# Reading a Nanobody Interface on a DUF3887 Domain

The most distinctive residue of this site is a tryptophan near the end of the target's chain. It lies in a strand, with a phenylalanine before it and a valine after it, and nearby helices add greasy side chains and a few charged ones. The target is the DUF3887 domain-containing protein from Acinetobacter sp. ANC 3832, and the binder is a nanobody. Every structure and every binding outcome described here is a calculation, not a laboratory measurement.

Target sequence: MPLSACEKIKDTILNKLEAQIPESSTAQNEKAEQLYHAVIQRDIGNIHTLVGPNIRVELDQKPDVLKAVFEILPNYEAKNPSIVMTMKAIEPPLGKVTKIGYKYDYPNQPILFSVVYKGHDGGDEIVGFWVQPL

Starting nanobody: QVQLVESGGGLVQPGGSLRLSCAASGFTFSDYIMNWYRQVPGQGLEWVTSIDTRGNTLYADSVKGRFTVSRDNPKSTVSLQMNSLKPEDTGVYYCMARPSAFFGIAHWGQGTQVTVSS

The predicted pose of the binder on its target:
């Protein structure tokens, strides 16, 4: 189990544009929490309202991908996630993005919930989200 | 079961070369965007390069011109050719796969150590 790999994914120093440690904004963290709750509740309608238009199109076109996400995340809440990664990157085709990893400590299987925000300016437009069992 | 297995790391002198490989199994490799990240000692994780499903590549400025990412979809393998290595390139290199969709399940390998030292 790659718990050590998850623990190594901590504070990130983005060296591409400037020597600066990225931080999450309050708006980003609040929106990630709302998205997490919508996902664990299987609330597809609320997921649509929380994500950017690029994801909304794909939610309609790729229901099997969303079903796989639901199979990974339990349908009950793990409280007090920890931020284990923050990173500014340029990632095609999205361009400038801020990636934030939220670790949820479920008893049987910790889950990394990664949320990708547009830009490097602390904005909360979600342009990607990923889950990984740890 | 999804697996990503990095290999090819080692100790090399400054100016040397290494070729990393990441062998993937358990998913449709050609549908995934492949990424290399590294964890530099005393620092966090940093993005190195990406190669999308059509073979388009992007590199961090610190490695551009020295590193080349490639993929071999029939063999389910992504490779990172690292030339003109510097001590600053020392770190654990991770392969990461995510679907071409903007959401889903992402996978990280366990990493391979690269040490650039005289």
């Amino acid at each position: 189990m790659p718990l050590s790999a998850c623990e190594k994914i901590k504070d990130t120093i983005l060296n591409k544009l400037e020597a600066q440690i990225p931080e999450s904004s309050t708006a980003q963290n609040e929106k990630a929490e709302q998205l997490y709750h919508a996902v664990i509740q299987r609330d597809i309608g609320n997921i649509h309202t929380l994500v950017g238009p690029n994801i909304r199109v794909e939610l309609d076109q790729k229901p099997d991908v969303l079903k796989a996400v639901f199979e990974i995340l339990p349908n009950y809440e793990a409280k007090n996630p920890s931020i284990v990664m923050t990173m500014k990157a340029i990632e095609p085709p999205l361009g400038k993005v801020t990636k934030i990893g939220y670790k949820y400590d479920y008893p049987n299987q910790p889950i990394l919930f990664s949320v990708v925000y547009k830009g490097h300016d602390g904005g909360d437009e979600i342009v990607g989200f990923w889950v990984q069992p740890l | 079961q999804v697996q990503l297995v990095e290999s090819g790391g080692g100790l090399v002198q400054p100016g040397g070369s290494l070729r990393l490989s990441c062998a993937a199994s358990g998913f449709t490799f050609s549908d995934y965007i492949m990424n290399w990240y590294r964890q530099v000692p005393g620092q966090g994780l940093e993005w190195v390069t990406s190669i999308d499903t059509r073979g388009n590549t992007l590199y961090a400025d610190s490695v551009k011109g020295r590193f080349t990412v490639s993929r071999d979809n029939p063999k389910s393998t992504v490779s990172l050719q690292m030339n003109s290595l510097k001590p600053e390139d020392t770190g654990v290199y991770y392969c990461m796969a995510r679907p071409s969709a903007f959401f889903g399940i992402a996978h990280w390998g366990q990493g391979t150590q690269v040490t650039v030292s005289s």

Residues are numbered sequentially along each chain. In the starting design, most of the contacts come from the nanobody's third binding loop, CDR3, around residues 98 to 106. This design is the first incumbent. Each step tests one or more replacements on the incumbent of the moment, so try to predict each result before reading it.

## 1. p.Ala101Val, p.Phe103Thr, p.Gly104Glu

What happens when these three CDR3 replacements are made together? In the incumbent, Ala101 packs on target Lys62. Phe103 is buried among target Ile55, Glu58, Leu59, Val65, Leu66 and Phe129. Gly104 pairs backbone to backbone with target Phe129 and Val131.

Result: The trio is predicted to destabilize the complex severely, and the starting design remains the incumbent. The model finds no dependable placement, so no new contacts can be read. A likely factor is that threonine is smaller and more polar than the phenylalanine it replaces in a greasy pocket, but the three effects cannot be separated.

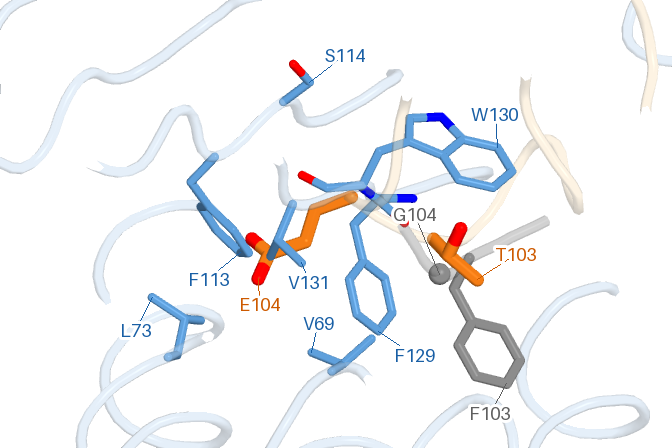
Close-up of p.Phe103Thr and p.Gly104Glu on the earlier design's pose, with the old side chains gray, the new ones orange and target residues, including Phe129, Trp130 and Val131, blue. Throughout, dashed lines are the polar contacts of just the one model drawn; the discussion ignores those that don't recur across predictions.

## 2. p.Phe103Arg

Can a long, charged side chain take the place of Phe103 alone? The incumbent's phenylalanine fills the same pocket, between target helix residues such as Leu59 and Leu66 and the strand residue Phe129.

Result: The calculation strongly disfavors arginine, and the incumbent stays. Again there is no trustworthy pose to inspect. Because this is a single replacement, the loss belongs to position 103, probably because a positive charge is poorly suited to a mostly greasy pocket.

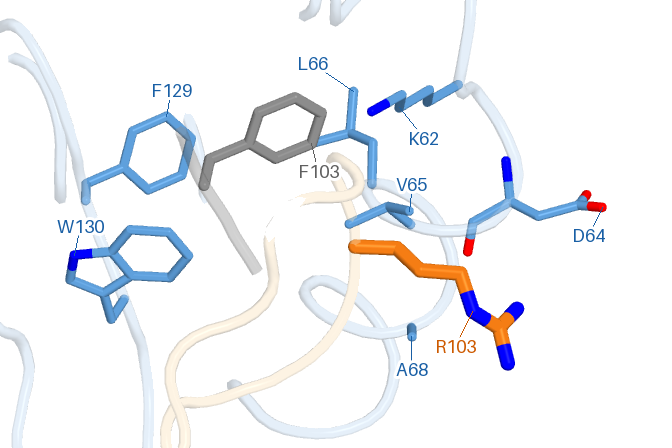
Close-up of p.Phe103Arg on the earlier design's pose, with target Val65, Leu66, Ala68 and Phe129 among the residues drawn.

## 3. p.Arg98Ile, p.Phe102Val, p.Ala106Arg

How does the loop fare with changes near both of its ends and in the middle? Arg98 forms a salt bridge with target Glu91, hydrogen-bonds to the backbone of Pro92 and packs on Trp130. Phe102 packs on Asn54, Glu58, Pro93 and Leu94, while its backbone bonds to Glu58 and Phe129. Ala106 packs on Trp130 and pairs through its backbone with Val131.

Result: Predicted affinity falls steeply, and the incumbent is kept. The new arrangement cannot be resolved with confidence. Isoleucine cannot supply arginine's charge, which may contribute, though the combination hides each replacement's share.

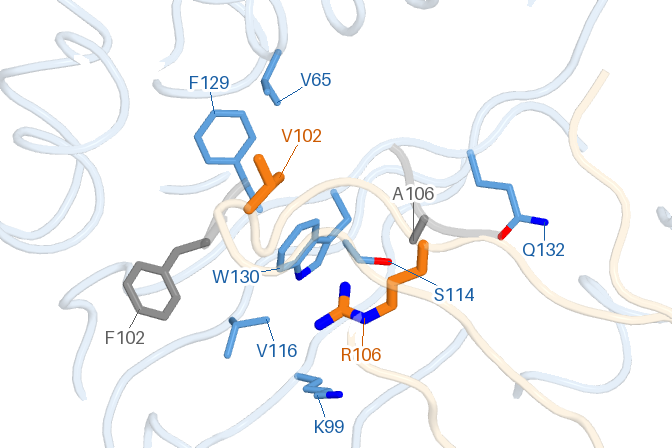
Close-up of p.Phe102Val and p.Ala106Arg on the earlier design's pose, with target Val65, Lys99, Phe129 and Trp130 among the residues drawn.

## 4. p.Phe102Tyr, p.Ile105Val, p.Ala106Gln

Would gentler changes at 102 and 105, plus a longer polar side chain at 106, be tolerated? Phe102 and Ala106 have the contacts just described, and Ile105 packs on target Ala68 and Ile72.

Result: This set is favored by the calculation and becomes the new incumbent. Tyr102 keeps its backbone bonds and its packing on Asn54, Glu58 and Leu94. Val105 adds Val131 to its contacts, and Gln106 keeps both of Ala106's. Elsewhere, Trp47 now packs on Pro92, and the backbone of Ser100 bonds to Lys62. Tyrosine preserves the aromatic ring while adding polarity, which may help, but the gain belongs to the set.

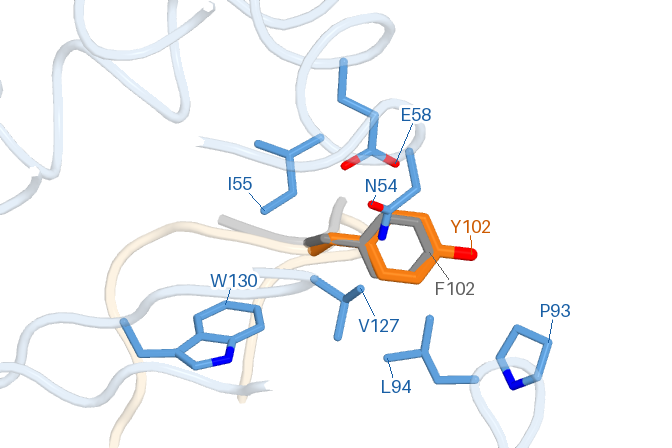
Close-up of p.Phe102Tyr, with target Asn54, Glu58, Pro93 and Leu94 among the residues drawn.

## 5. p.Arg98Phe, p.Phe103Leu, p.Gln106Leu

Does making three positions greasy suit this site? In the new incumbent, Arg98 packs on target Trp130, Phe103 still fills its pocket, and Gln106 packs on Trp130 while its backbone pairs with Val131.

Result: The complex is predicted to be far less stable, so the incumbent from step 4 stands. No reliable pose emerges. Leucine is greasy but lacks phenylalanine's flat ring, which might leave the pocket poorly filled; the other two changes could matter as much.

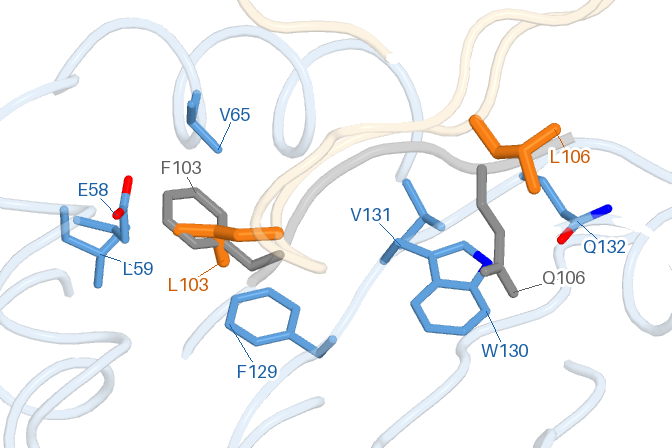
Close-up of p.Phe103Leu and p.Gln106Leu, with target Leu59, Val65, Phe129 and Trp130 among the residues drawn.

## 6. p.Ala101Tyr, p.Tyr102Leu, p.Gln106Glu

What if the bulky ring moves from 102 to 101 and a negative charge enters at 106? Ala101 only grazes target Glu58, Lys62, Val65 and Trp130. Tyr102 packs on Asn54, Glu58 and Leu94 and makes two backbone bonds, while Gln106 packs on Trp130 and pairs with Val131.

Result: Predicted affinity drops, though not drastically, and the incumbent holds. Tyr101 packs on Pro93, Leu102 adds Ile55, and Glu106 gains a salt bridge with Lys99. However, residue 102 loses its backbone bond to Glu58, Tyr37 its bond to Lys99, and Ser100 its bond to Lys62. The new charge pair apparently does not repay these losses.

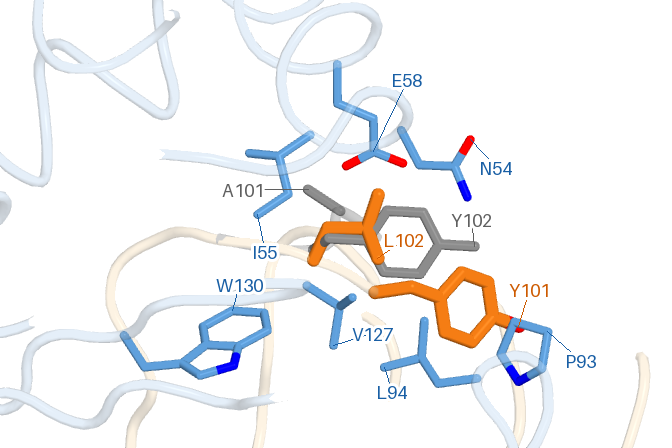
Close-up of p.Ala101Tyr and p.Tyr102Leu, with target Ile55, Glu58, Pro93 and Leu94 among the residues drawn.

## 7. p.Ala101Ser, p.Tyr102Ile, p.Gly104Pro

Can the middle of the loop accept serine, isoleucine and proline at once? Ala101 has only light contact with the target, Tyr102 combines packing with backbone bonds, and Gly104 pairs with the backbones of target Phe129 and Val131.

Result: The calculation disfavors this combination heavily, leaving the incumbent unchanged. Its interface cannot be modelled with confidence. Proline is rigid and may fit badly where the backbone itself makes the contacts, but isoleucine's missing ring could also contribute.

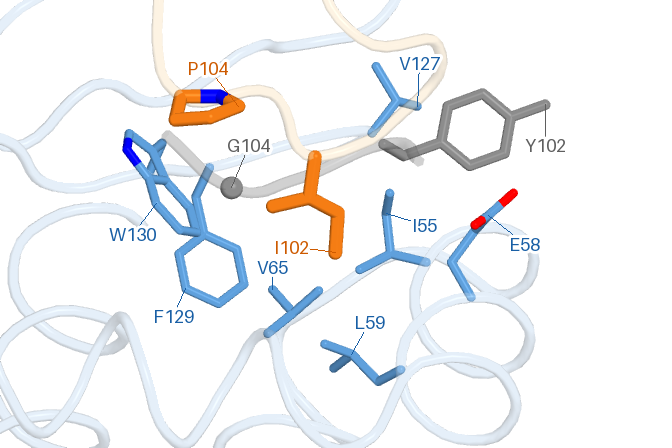
Close-up of p.Tyr102Ile and p.Gly104Pro, with target Ile55, Glu58, Phe129 and Trp130 among the residues drawn.

## 8. p.Arg98Pro, p.Phe103Tyr, p.Val105Tyr

Is tyrosine an acceptable stand-in at 103 and 105 when proline also enters at 98? Arg98 packs on target Trp130, Phe103 occupies its greasy pocket, and Val105 packs on Ala68, Ile72 and Val131.

Result: A large loss of stability is predicted, and the incumbent survives. No convincing pose is available. Tyrosine is much larger than valine and more polar than phenylalanine, so either exchange might strain the fit, as might the proline.

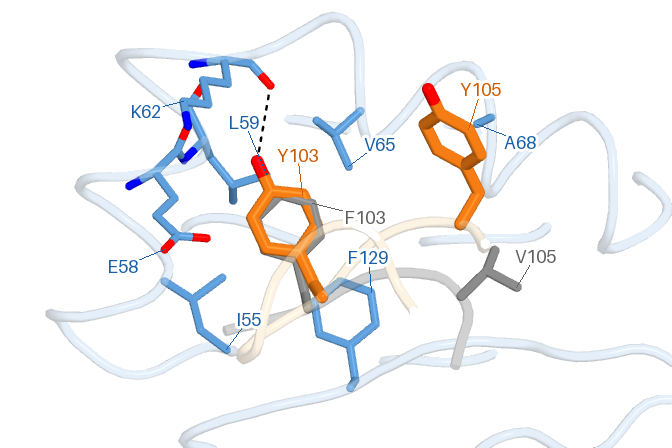
Close-up of p.Phe103Tyr and p.Val105Tyr, with target Leu59, Val65, Ala68 and Phe129 among the residues drawn.

## 9. p.Gly104Ser

Is there room at 104 for even a small side chain? Gly104 contributes backbone hydrogen bonds to target Phe129 and Val131.

Result: Serine alone is predicted to destabilize the complex greatly, so glycine remains. The model gives no confident view of what replaces the old pairing. The likeliest reading is that this tight position has little space for any side chain.

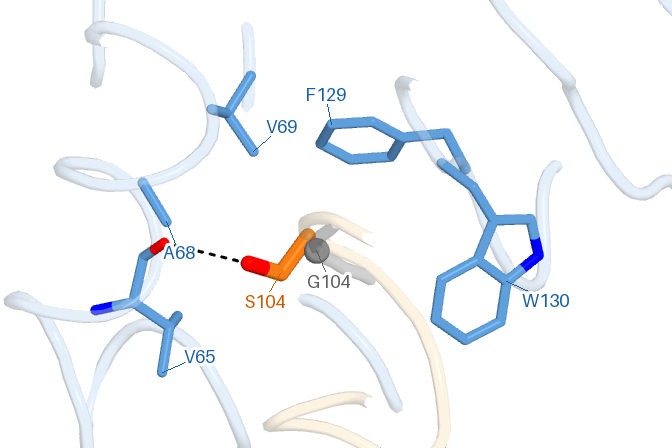
Close-up of p.Gly104Ser, with target Val65, Ala68, Phe129 and Trp130 among the residues drawn.

## 10. p.Ala101Val, p.Tyr102Leu, p.Gln106Glu

Does the set from step 6 behave differently with valine at 101? The incumbent's contacts are the same: a light touch from Ala101, packing and two backbone bonds from Tyr102, and Gln106 against target Trp130 and Val131.

Result: Predicted affinity falls again, and the incumbent is retained. Val101 packs on Glu58, Leu102 reaches Ile55, and Glu106 again pairs with Lys99. The backbone bond from 102 to Glu58 is lost once more, as are contacts made by Gln43, Trp47 and Tyr94. Leucine's lack of an aromatic ring and polar group may matter, but it was never tested apart from Glu106.

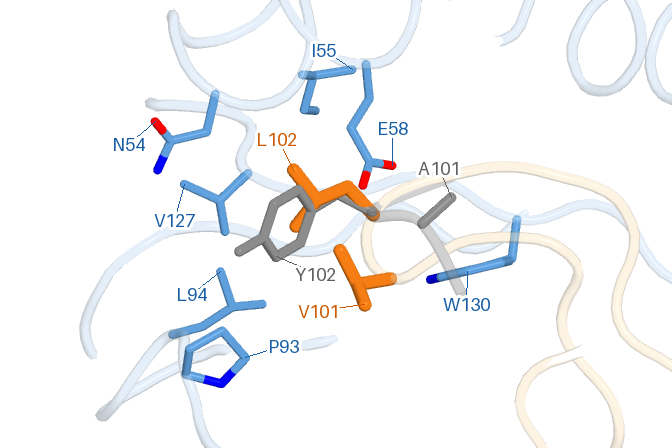
Close-up of p.Ala101Val and p.Tyr102Leu, with target Ile55, Glu58, Pro93 and Leu94 among the residues drawn.

## 11. p.Gln106Ser

How much does the length of the side chain at 106 matter? Gln106 packs on target Trp130, and its backbone pairs with Val131.

Result: The calculation sees essentially no difference, and the incumbent keeps its glutamine. Ser106 retains both contacts; only a backbone bond from Gln43 to target Gln20 disappears. Both side chains are polar and uncharged, and the shorter one seems sufficient.

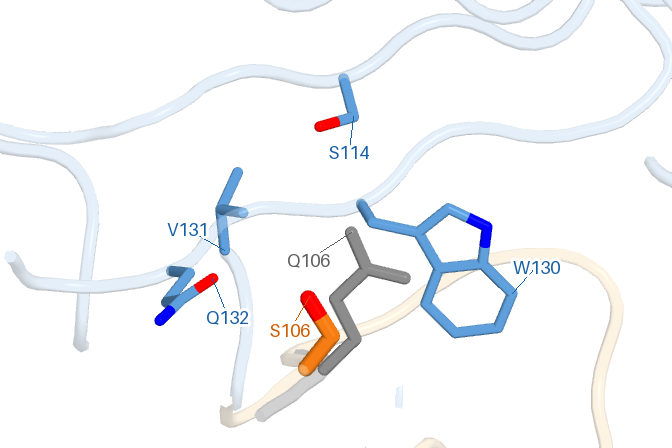
Close-up of p.Gln106Ser, with target Ser114, Trp130, Val131 and Gln132 drawn.

## 12. p.Pro99Gln

What follows when a flexible polar residue replaces the proline at 99? Pro99 packs on target Trp130.

Result: This replacement is predicted to stabilize the complex, and it is carried forward. Gln99 packs on Val65 instead. Next to it, Ser100 gains a hydrogen bond to Glu58, and the backbone of Ala101 bonds to the same residue. Ser100's backbone bond to Lys62 and Val105's contact with Val131 are lost. Removing a rigid proline may let the loop settle better around Glu58.

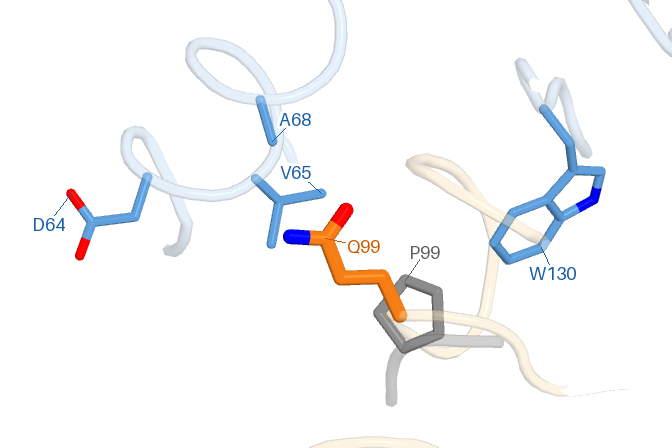
Close-up of p.Pro99Gln, with target Asp64, Val65, Ala68 and Trp130 drawn.

## 13. p.Arg98Trp

Would a large aromatic ring at 98 be a better partner for target Trp130? Arg98 already packs there.

Result: Predicted affinity declines, so arginine stays in the incumbent. Trp98 still packs on Trp130, but the whole pose shifts: Tyr37 loses its hydrogen bonds to Glu91 and Lys99, and Leu45 its packing on Met87. Tryptophan's bulk and lack of charge probably cost more than its ring returns.

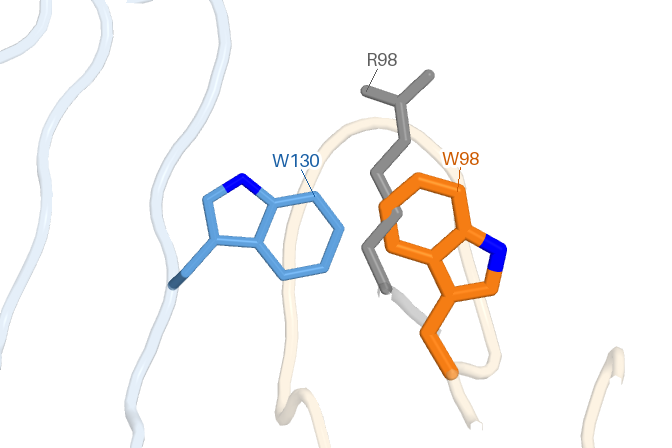
Close-up of p.Arg98Trp, with target Trp130 drawn.

## 14. p.Tyr102Gly

Can the backbone at 102 do the work without a side chain? Tyr102 packs on target Asn54, Glu58 and Leu94, and its backbone bonds to Glu58 and Phe129.

Result: Glycine is strongly disfavored by the calculation, and the incumbent is unchanged. No settled pose is found. This single replacement points to the side chain itself, presumably because glycine offers nothing to pack with.

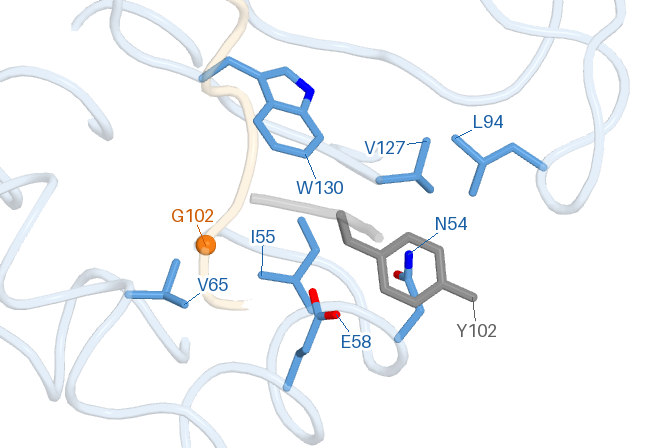
Close-up of p.Tyr102Gly on the earlier design's pose, with target Asn54, Ile55, Glu58 and Leu94 among the residues drawn.

## 15. p.Arg54Glu, p.Leu58Tyr, p.Arg98Lys

What do two changes in the second binding loop, CDR2, do alongside lysine at 98? Arg54 has no steady contact with the target, Leu58 lightly touches Pro92, and Arg98 packs on Trp130.

Result: Together they are predicted to stabilize the complex, giving a new incumbent. Glu54 still has no steady contact, Tyr58 packs on Pro92, and Lys98 stays against Trp130. Tyr102 also packs on Ile55. Tyrosine's larger surface may help at 58, but the shares remain unknown.

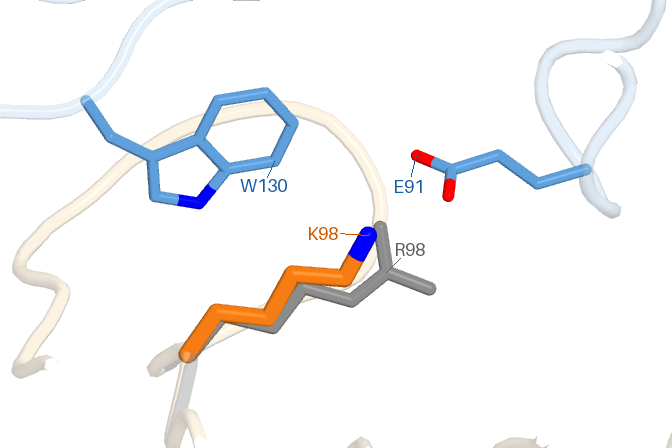
Close-up of p.Arg98Lys, with target Glu91 and Trp130 drawn.

## 16. p.Ser100Gly

Does the small side chain at 100 earn its place? Ser100 hydrogen-bonds to target Glu58 and packs on Lys62.

Result: Predicted affinity falls, and the incumbent from step 15 is kept. Gly100 merely grazes Glu58 and Trp130. Glycine has no hydroxyl group to replace serine's hydrogen bond, which probably explains the loss.

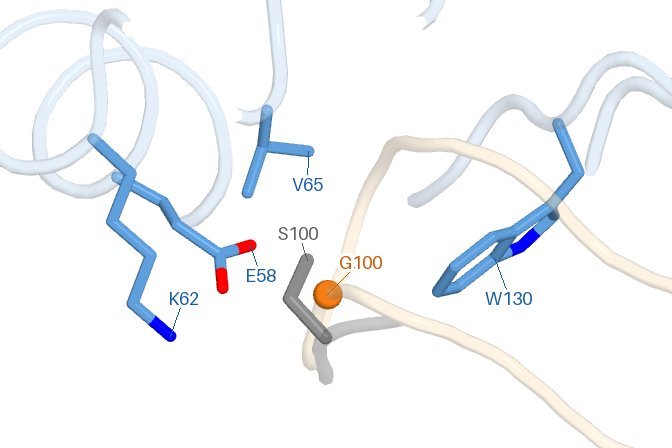
Close-up of p.Ser100Gly, with target Glu58, Lys62, Val65 and Trp130 drawn.

## The overall best design

The design from step 15 finishes as the best, with a predicted improvement over the start that is large and an interface modelled with confidence.

Final nanobody: QVQLVESGGGLVQPGGSLRLSCAASGFTFSDYIMNWYRQVPGQGLEWVTSIDTEGNTYYADSVKGRFTVSRDNPKSTVSLQMNSLKPEDTGVYYCMAKQSAYFGVQHWGQGTQVTVSS

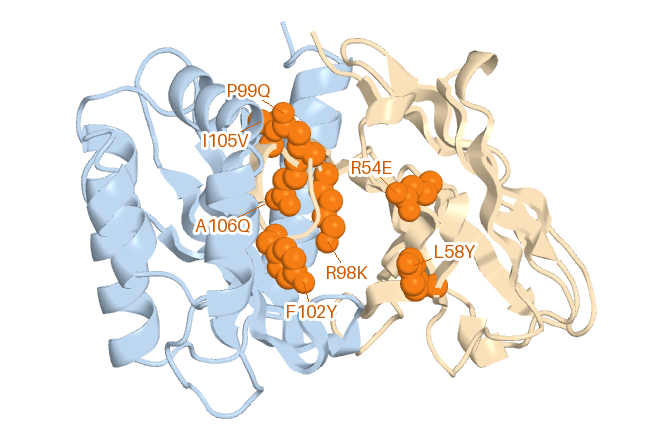
The whole final complex, with the target pale blue, the binder pale orange and the side chains that differ from the start shown as orange spheres.

## What this target wants from a binder

The predictions favor a CDR3 that fills the greasy pocket and pairs with the strand holding target Phe129, Trp130 and Val131. Phenylalanine is the only residue at 103 that survives: arginine fails alone, while threonine, leucine and tyrosine fail in combinations. Position 104 favors glycine, since even serine is heavily penalized.

Position 102 needs a substantial side chain, and the aromatic ones fare best. Glycine fails alone; leucine, isoleucine and valine appear only in losing sets. At 100, serine is worth keeping for its bond to target Glu58, and at 99 glutamine is preferred to proline.

At 98, a long, positively charged residue beside target Trp130 looks safest. Tryptophan is worse alone, and the uncharged alternatives tried in sets also lose. Position 106 tolerates glutamine or serine equally; arginine, leucine and glutamate there remain doubtful, because each was tested only in company. Small greasy residues suit 105, and tyrosine at 58 is promising but unproven by itself.

Above all, avoid charge in the pocket at 103 and any side chain at 104, and do not expect one new salt bridge to make up for lost packing and backbone bonds.